A glutamate on one of the target's helices offers its carboxylate to a nanobody's CDR2 loop. Beside it is an aspartate, and nearby lie a loop with exposed backbone and a partly nonpolar helical surface. The target is a Fic/DOC family protein from Pseudomonadota, possibly a single domain of it. Every structure and outcome here is computed by a model, and none has been measured in an experiment.

Target sequence: MASLITADRKRLLAPPKAGPISYRLFELLPMMPRFSVEHVRQRLETTFPTANAAVNLLEDLGILAELTGQKKNRVYSYQAYVELLSR

Starting nanobody (VHH): QVQLVESGGGLVRPGGSLRLSCAASGSTFRIYMMGWYRQAPGKQRELVARITSSGRTKYADSVKGRFTISRDNAKNAVYLQMNSLKPEDTAVYYCNAEVPSPYEESYWGQGTQVTVSS

Modelled complex:
Amino acid sequence: MASLITADRKRLLAPPKAGPISYRLFELLPMMPRFSVEHVRQRLETTFPTANAAVNLLEDLGILAELTGQKKNRVYSYQAYVELLSR
Amino acid sequence: QVQLVESGGGLVRPGGSLRLSCAASGSTFRIYMMGWYRQAPGKQRELVARITSSGRTKYADSVKGRFTISRDNAKNAVYLQMNSLKPEDTAVYYCNAEVPSPYEESYWGQGTQVTVSS
Repeated sequence: MASLITADRKRLLAPPKAGPISYRLFELLPMMPRFSVEHVRQRLETTFPTANAAVNLLEDLGILAELTGQKKNRVYSYQAYVELLSR
Repeated sequence: QVQLVESGGGLVRPGGSLRLSCAASGSTFRIYMMGWYRQAPGKQRELVARITSSGRTKYADSVKGRFTISRDNAKNAVYLQMNSLKPEDTAVYYCNAEVPSPYEESYWGQGTQVTVSS
């Protein structure tokens, strides 16, 4: 079901408005469900601070989770989607 | 299944401190968001503080500067240090954990009473 993605999109779209890179990142997640901030920067052709802010917003909303618990080499995942696929 | 066990509540005078602890057990360590909510009599349950697996925090405005949330990923535990307690902080405090599920499952502890009174 696409109900996971629809519910998460509603949370992202709720006020206050996010920046455009956050919306673009969210729509990439089914195709790139695990990534680094540098992958986001390259893929969306933006700056590292802008990519990092988008990732942080989605983590704050509970959409993304950081998997490593480390300060370096962080990996982010749309883990609820990954779990859906593995079932 | 995740089981959450809270401890550290009690009776304390205004201006005092308490430290709440919550340990999660019975599941994998992939709890991505943990937090504390509270409910006073006649009021709705409200967020007090939450912390992501990367350590990003959010606090209710009413507790900023007085409460500090932290977590220990190795122990799968979350803590709430409560300083400068006020009578208005009196409530049942609940530990909450959100796990990666397409069904948006979350888990709650049984609650621990915090009473701030002369």

Residues are numbered sequentially along each chain, not by an antibody scheme. The glutamate is the target's Glu59, and it hydrogen-bonds to the binder's Thr52 and Ser54. The binder's Arg50 and Arg56 form salt bridges with the target's Asp60, while its CDR3 prolines, Pro100 and Pro102, rest against the target's Gln79 and Leu84. Each mutant is made from the incumbent, the best design so far, and compared with it.

## An amide at position 54

What happens when the binder's CDR2 takes the edit Ser54Asn? The mutant ranks far worse. Ser54 hydrogen-bonds through its backbone to the target's Glu59 and Arg74, adds a side-chain bond to Glu59 and lies against Glu66. With asparagine, the model cannot place the binder reliably, which suggests that the larger side chain crowds this spot. Ser54 stays.

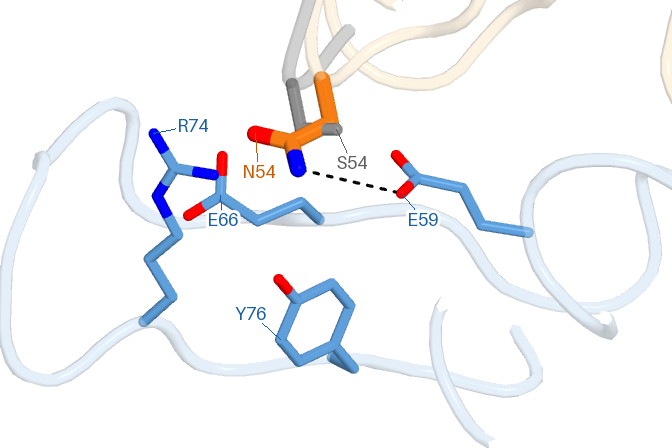
Ser54Asn near the target's Glu59, Glu66 and Arg74, with the old side chain gray, the new one orange and target residues blue. Dashes in these pictures mark polar contacts in a single prediction; the text goes by what most predictions agree on, which may be fewer bonds.

## Threonine in CDR3

How does Pro102Thr fare? It comes out about level in the prediction. Proline packs against the target's Leu84, whereas threonine only grazes Ala80, and the pose shifts. The binder's Ser101 gains hydrogen bonds to the target's Asp8 and Gly62, and Pro100 moves from Gln79 to Gly62, but Ser54 loses its bond to Arg74. Gains and losses seem to cancel, and the incumbent stands.

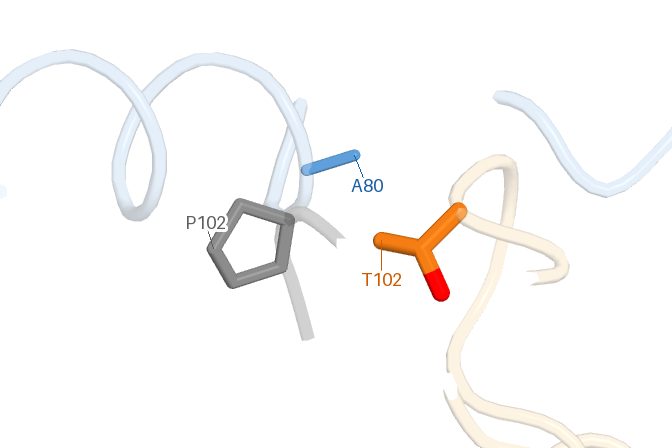
Pro102Thr near the target's Ala80, with the old binder laid onto the new pose.

## Positions 52 and 56

What does Thr52Glu/Arg56His do to CDR2? It brings a large predicted loss. Thr52 bonds to and packs against the target's Glu59, while Arg56 lies along Asn56 and pairs with Asp60. The mutant has no dependable pose. Glutamate would bring negative charge to an acidic patch, and histidine is shorter than arginine and mostly neutral, so either could be responsible. Neither is kept.

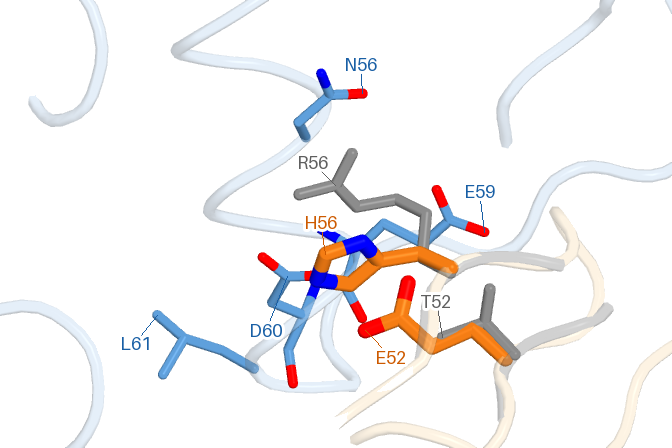
Thr52Glu/Arg56His laid onto the earlier pose, near the target's Asn56, Glu59 and Asp60.

## An isomer in CDR1

Does Ile31Leu, which only moves a branch in the side chain, make a difference? Yes, it is expected to enhance affinity. Isoleucine has no steady contact with the target, but leucine packs against the target's Leu67. Branching farther from the backbone probably lets it meet this nonpolar loop residue. Leu31 joins the incumbent.

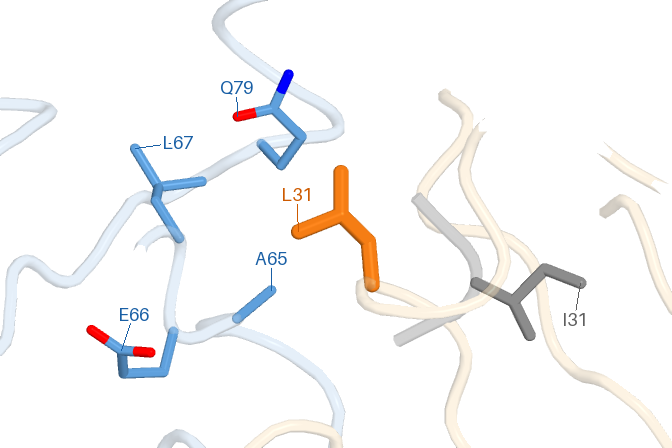
Ile31Leu near the target's Ala65, Glu66, Leu67 and Gln79.

## Lysine at position 100

Where does Pro100Lys leave the design? Far behind in the prediction. The CDR3 proline sits against the target's Gln79, and with lysine no convincing complex emerges. A long, charged, flexible side chain may substitute poorly for a compact ring that also restrains the loop. Pro100 remains.

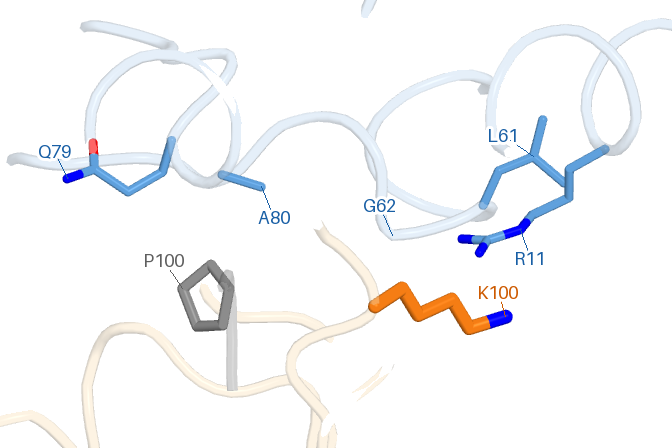
Pro100Lys laid onto the earlier pose, near the target's Arg11, Gly62, Gln79 and Ala80.

## An aromatic ring at position 55

What comes of Gly55Phe in CDR2? The ranking is essentially unchanged. Glycine makes no steady contact here, and phenylalanine merely brushes the target's Gly69, while the binder's Arg56 loses its packing against Asp60. There appears to be room for the ring but little for it to hold, and it is not adopted.

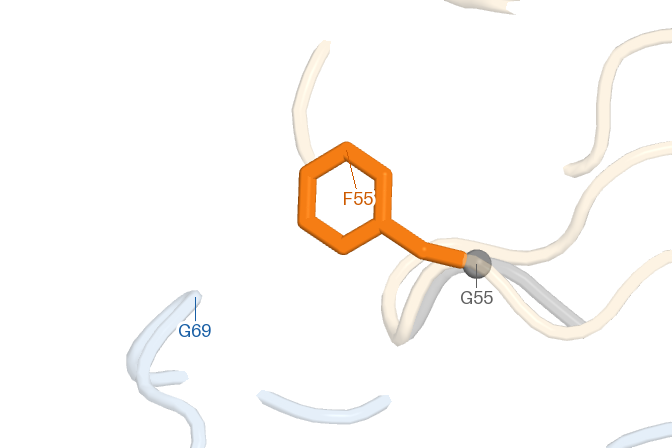
Gly55Phe near the target's Gly69.

## Arginine at position 53

How does this acidic site respond to Ser53Arg? The mutant is far inferior by the score. In the incumbent, this CDR2 serine hydrogen-bonds to the target's Glu59 and to the backbone of Glu66. With arginine, the binder finds no trustworthy pose. A complementary charge probably cannot make up for losing a short, closely fitted hydroxyl, so Ser53 is retained.

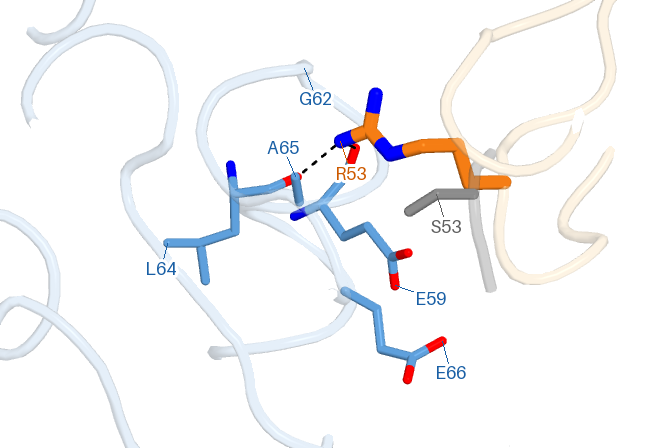
Ser53Arg near the target's Glu59, Ala65 and Glu66.

## Glycine at position 54

What if Ser54Gly removes a side chain altogether? The mutant comes out ahead in the prediction. Serine's side-chain bond to the target's Glu59 and its packing on Glu66 disappear, but the backbone bonds to Glu59 and Arg74 survive. The binder's Arg56 now packs against Glu59, while Ser53 gives up its bond to that residue.

Taken with the asparagine result, this suggests that the backbone does the useful work here, and that glycine lets the loop settle more comfortably. Gly54 is carried forward alongside Leu31.

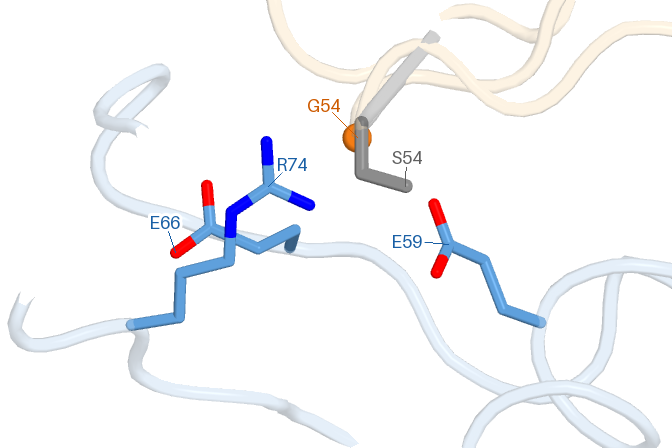
Ser54Gly near the target's Glu59, Glu66 and Arg74.

## A charge at position 105

Does neutralizing a CDR3 glutamate with Glu105Gln matter? The prediction hardly moves. Neither side chain touches the target steadily, so this charge seems to count for little. The incumbent keeps Glu105.

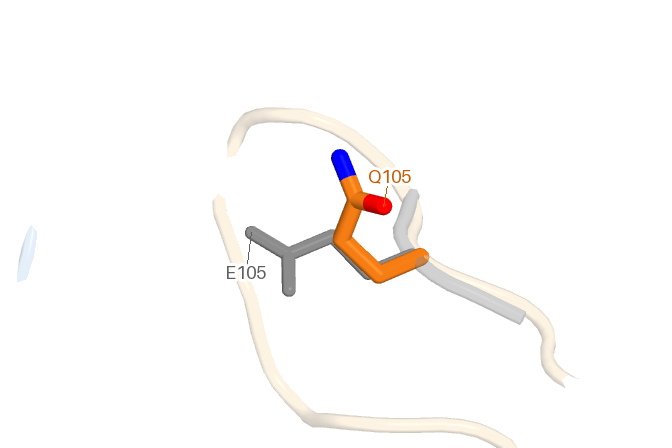
Glu105Gln, with no target residue close enough to be drawn.

## Glycine at position 50

What follows from Arg50Gly? The edit is expected to reduce affinity sharply. This CDR2 arginine holds the target's Asp60 by a salt bridge and by a hydrogen bond to its backbone. Glycine can supply neither, and the model no longer settles on a pose. Arg50 looks like an anchor, and it stays.

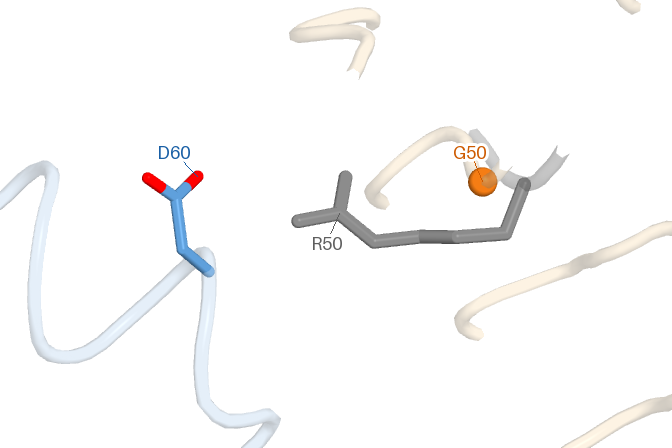
Arg50Gly near the target's Asp60.

## Glycine at position 53

How does Ser53Gly compare with the incumbent? It ranks much worse. Serine's remaining hydrogen bond is to the backbone of the target's Glu66, and without the side chain the binder's placement becomes uncertain. Unlike its neighbor at position 54, this serine apparently needs its hydroxyl, and the edit is dropped.

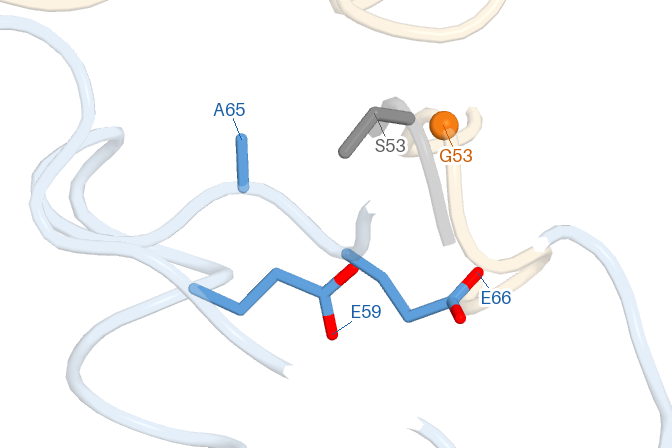
Ser53Gly near the target's Glu59, Ala65 and Glu66.

## Threonine at position 53

And Ser53Thr, which keeps the hydroxyl and adds a methyl group? The predicted loss is again large. Serine's bond to the backbone of the target's Glu66 gives way to an unresolved pose. Since arginine, glycine and threonine all fare badly, the position probably requires both a hydroxyl and very little bulk. Serine holds its place.

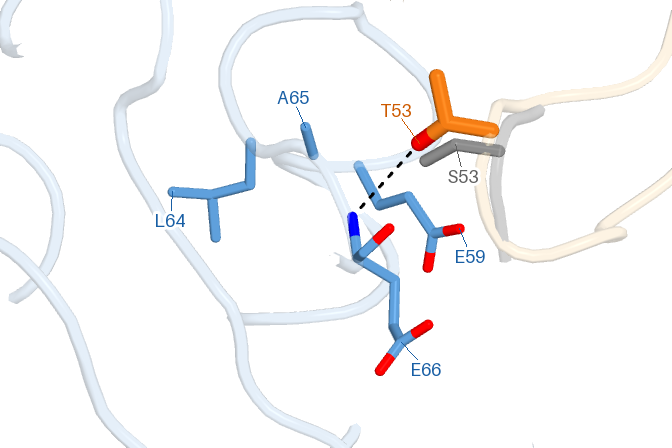
Ser53Thr near the target's Glu59, Leu64, Ala65 and Glu66.

## Positions 55 and 56

What is the effect of Gly55Val/Arg56Tyr? The pair falls far behind in the prediction. Gly55 only skims the target's Glu59, but Arg56 stretches across Asn56, Glu59 and Asp60 and forms a salt bridge with the aspartate. The mutant yields no reliable complex.

Because phenylalanine is tolerated at position 55, the lost arginine is the likelier cause. However, branched valine could also strain the turn, and neither edit is tested alone. Both are discarded.

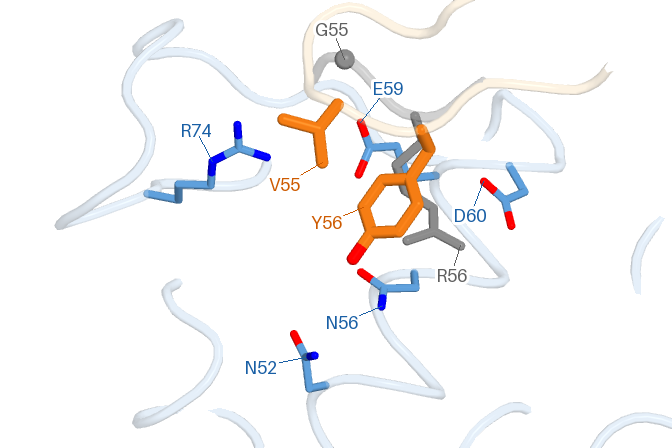
Gly55Val/Arg56Tyr laid onto the earlier pose, near the target's Asn56, Glu59, Asp60 and Arg74.

## Proline at position 54

What does Gly54Pro do to the CDR2 turn? By the score, the result is greatly inferior. Glycine's backbone bonds to the target's Glu59 and Arg74, whereas the proline mutant cannot be docked with any certainty. Proline lacks a backbone NH and restricts the chain's angles, so the outcome fits a position that depends on its backbone and has little spare room. Gly54 remains.

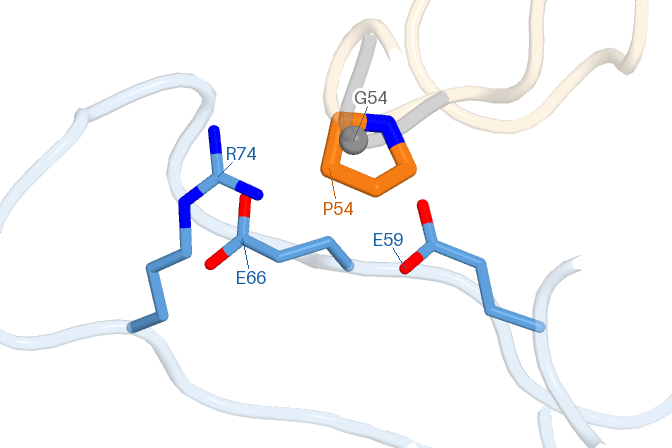
Gly54Pro laid onto the earlier pose, near the target's Glu59, Glu66 and Arg74.

## Valine at position 102

How does the nonpolar swap Pro102Val turn out? It ranks worse. In the incumbent, proline packs against the target's Ala80 and Leu84, and valine keeps only Leu84. The ring seems to fit this helical surface better. Threonine, shaped much like valine, breaks even in a shifted pose with new contacts elsewhere. Pro102 is kept.

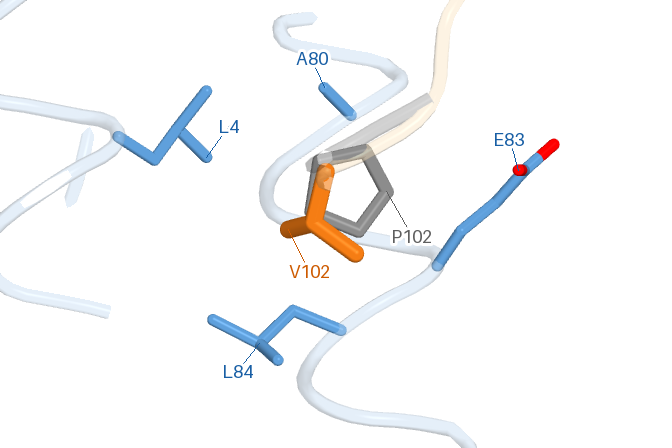
Pro102Val near the target's Leu4, Ala80, Glu83 and Leu84.

## Positions 98 and 103

What happens when Glu98Gln/Tyr103Asp moves a negative charge along CDR3? There is a predicted gain. Tyr103 makes only glancing contact with the target's Arg87, whereas aspartate forms a salt bridge with it, and the binder's Pro102 now packs against Arg87 too. Position 98 has no steady target contact before or after. The salt bridge is the natural explanation, although no mutant separates the two edits. Both enter the incumbent.

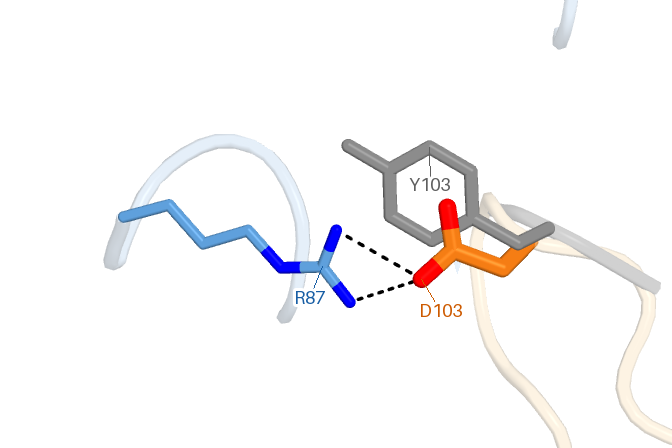
Tyr103Asp, from the Glu98Gln/Tyr103Asp mutant, near the target's Arg87.

## Asparagine at position 52

How does Thr52Asn, one polar side chain for another, perform? It is expected to reduce affinity greatly. Threonine both hydrogen-bonds to and packs against the target's Glu59, and asparagine leaves the pose in doubt. An amide can also donate a hydrogen bond, but probably not with the same reach and fit. Thr52 stays.

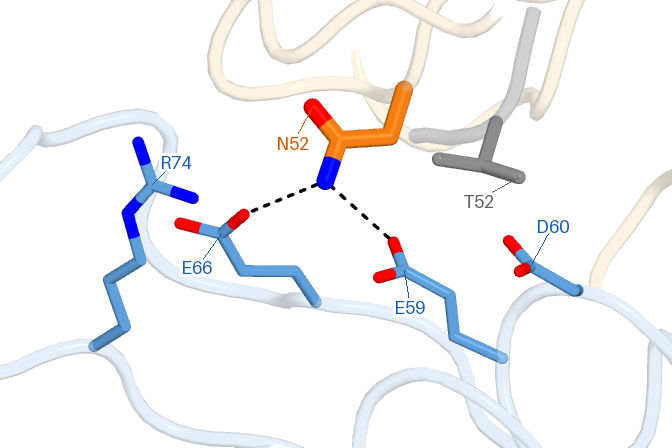
Thr52Asn near the target's Glu59, Asp60, Glu66 and Arg74.

## Isoleucine at position 100

What does Pro100Ile bring? It comes out far behind in the prediction. Proline's packing against the target's Gln79 is replaced by faint contacts with Ala80, Glu83 and Arg87, and the binder's Pro102 loses its hold on Ala80 and Arg87. As lysine also fares badly here, the ring probably shapes CDR3 as well as touching the target. The incumbent is unchanged.

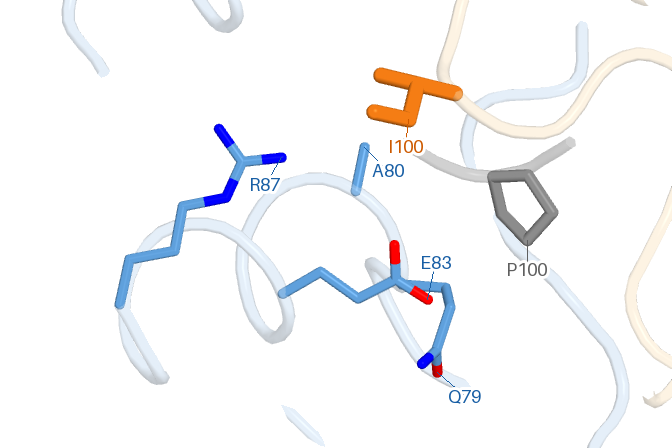
Pro100Ile near the target's Gln79, Ala80, Glu83 and Arg87.

## What the target wants

The best design overall carries Ile31Leu/Ser54Gly/Glu98Gln/Tyr103Asp. It ranks far better than the start, and its interface is predicted with confidence.

Final sequence: QVQLVESGGGLVRPGGSLRLSCAASGSTFRLYMMGWYRQAPGKQRELVARITSGGRTKYADSVKGRFTISRDNAKNAVYLQMNSLKPEDTAVYYCNAQVPSPDEESYWGQGTQVTVSS

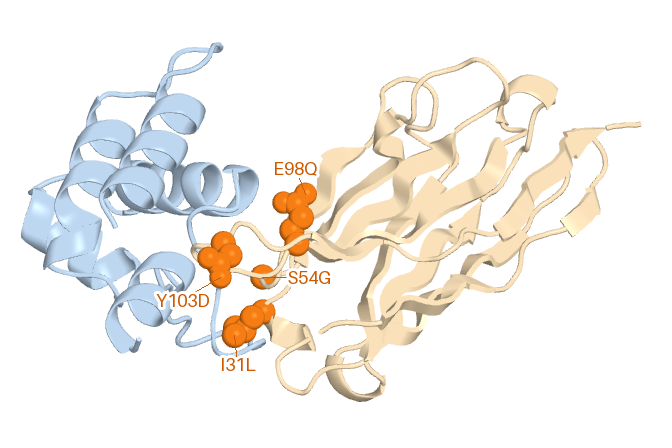
The final complex, with the target pale blue, the binder pale orange and side chains that differ from the start as orange spheres.

The predictions favor a closely fitted CDR2 over the target's acidic helix and neighboring loop. That means arginines at binder positions 50 and 56 for Asp60, though the evidence at 56 comes only from paired edits. It also means threonine at 52 for Glu59, serine at 53 for the backbone of Glu66, and glycine at 54, whose backbone meets Glu59 and Arg74.

In CDR1, they favor leucine at 31 against the target's Leu67, whose backbone also bonds to the binder's Arg30. In CDR3, they favor prolines at 100 and 102 against the target's Gln79, Ala80, Leu84 and Arg87. They also favor aspartate at 103 facing Arg87, tested only together with Gln98.

The predictions disfavor extra bulk at binder positions 52 to 54, removal of the Ser53 hydroxyl, loss of the arginines facing Asp60 and replacement of Pro100. Single edits at 55 and 105, which make little or no contact with the target, offer no predicted benefit.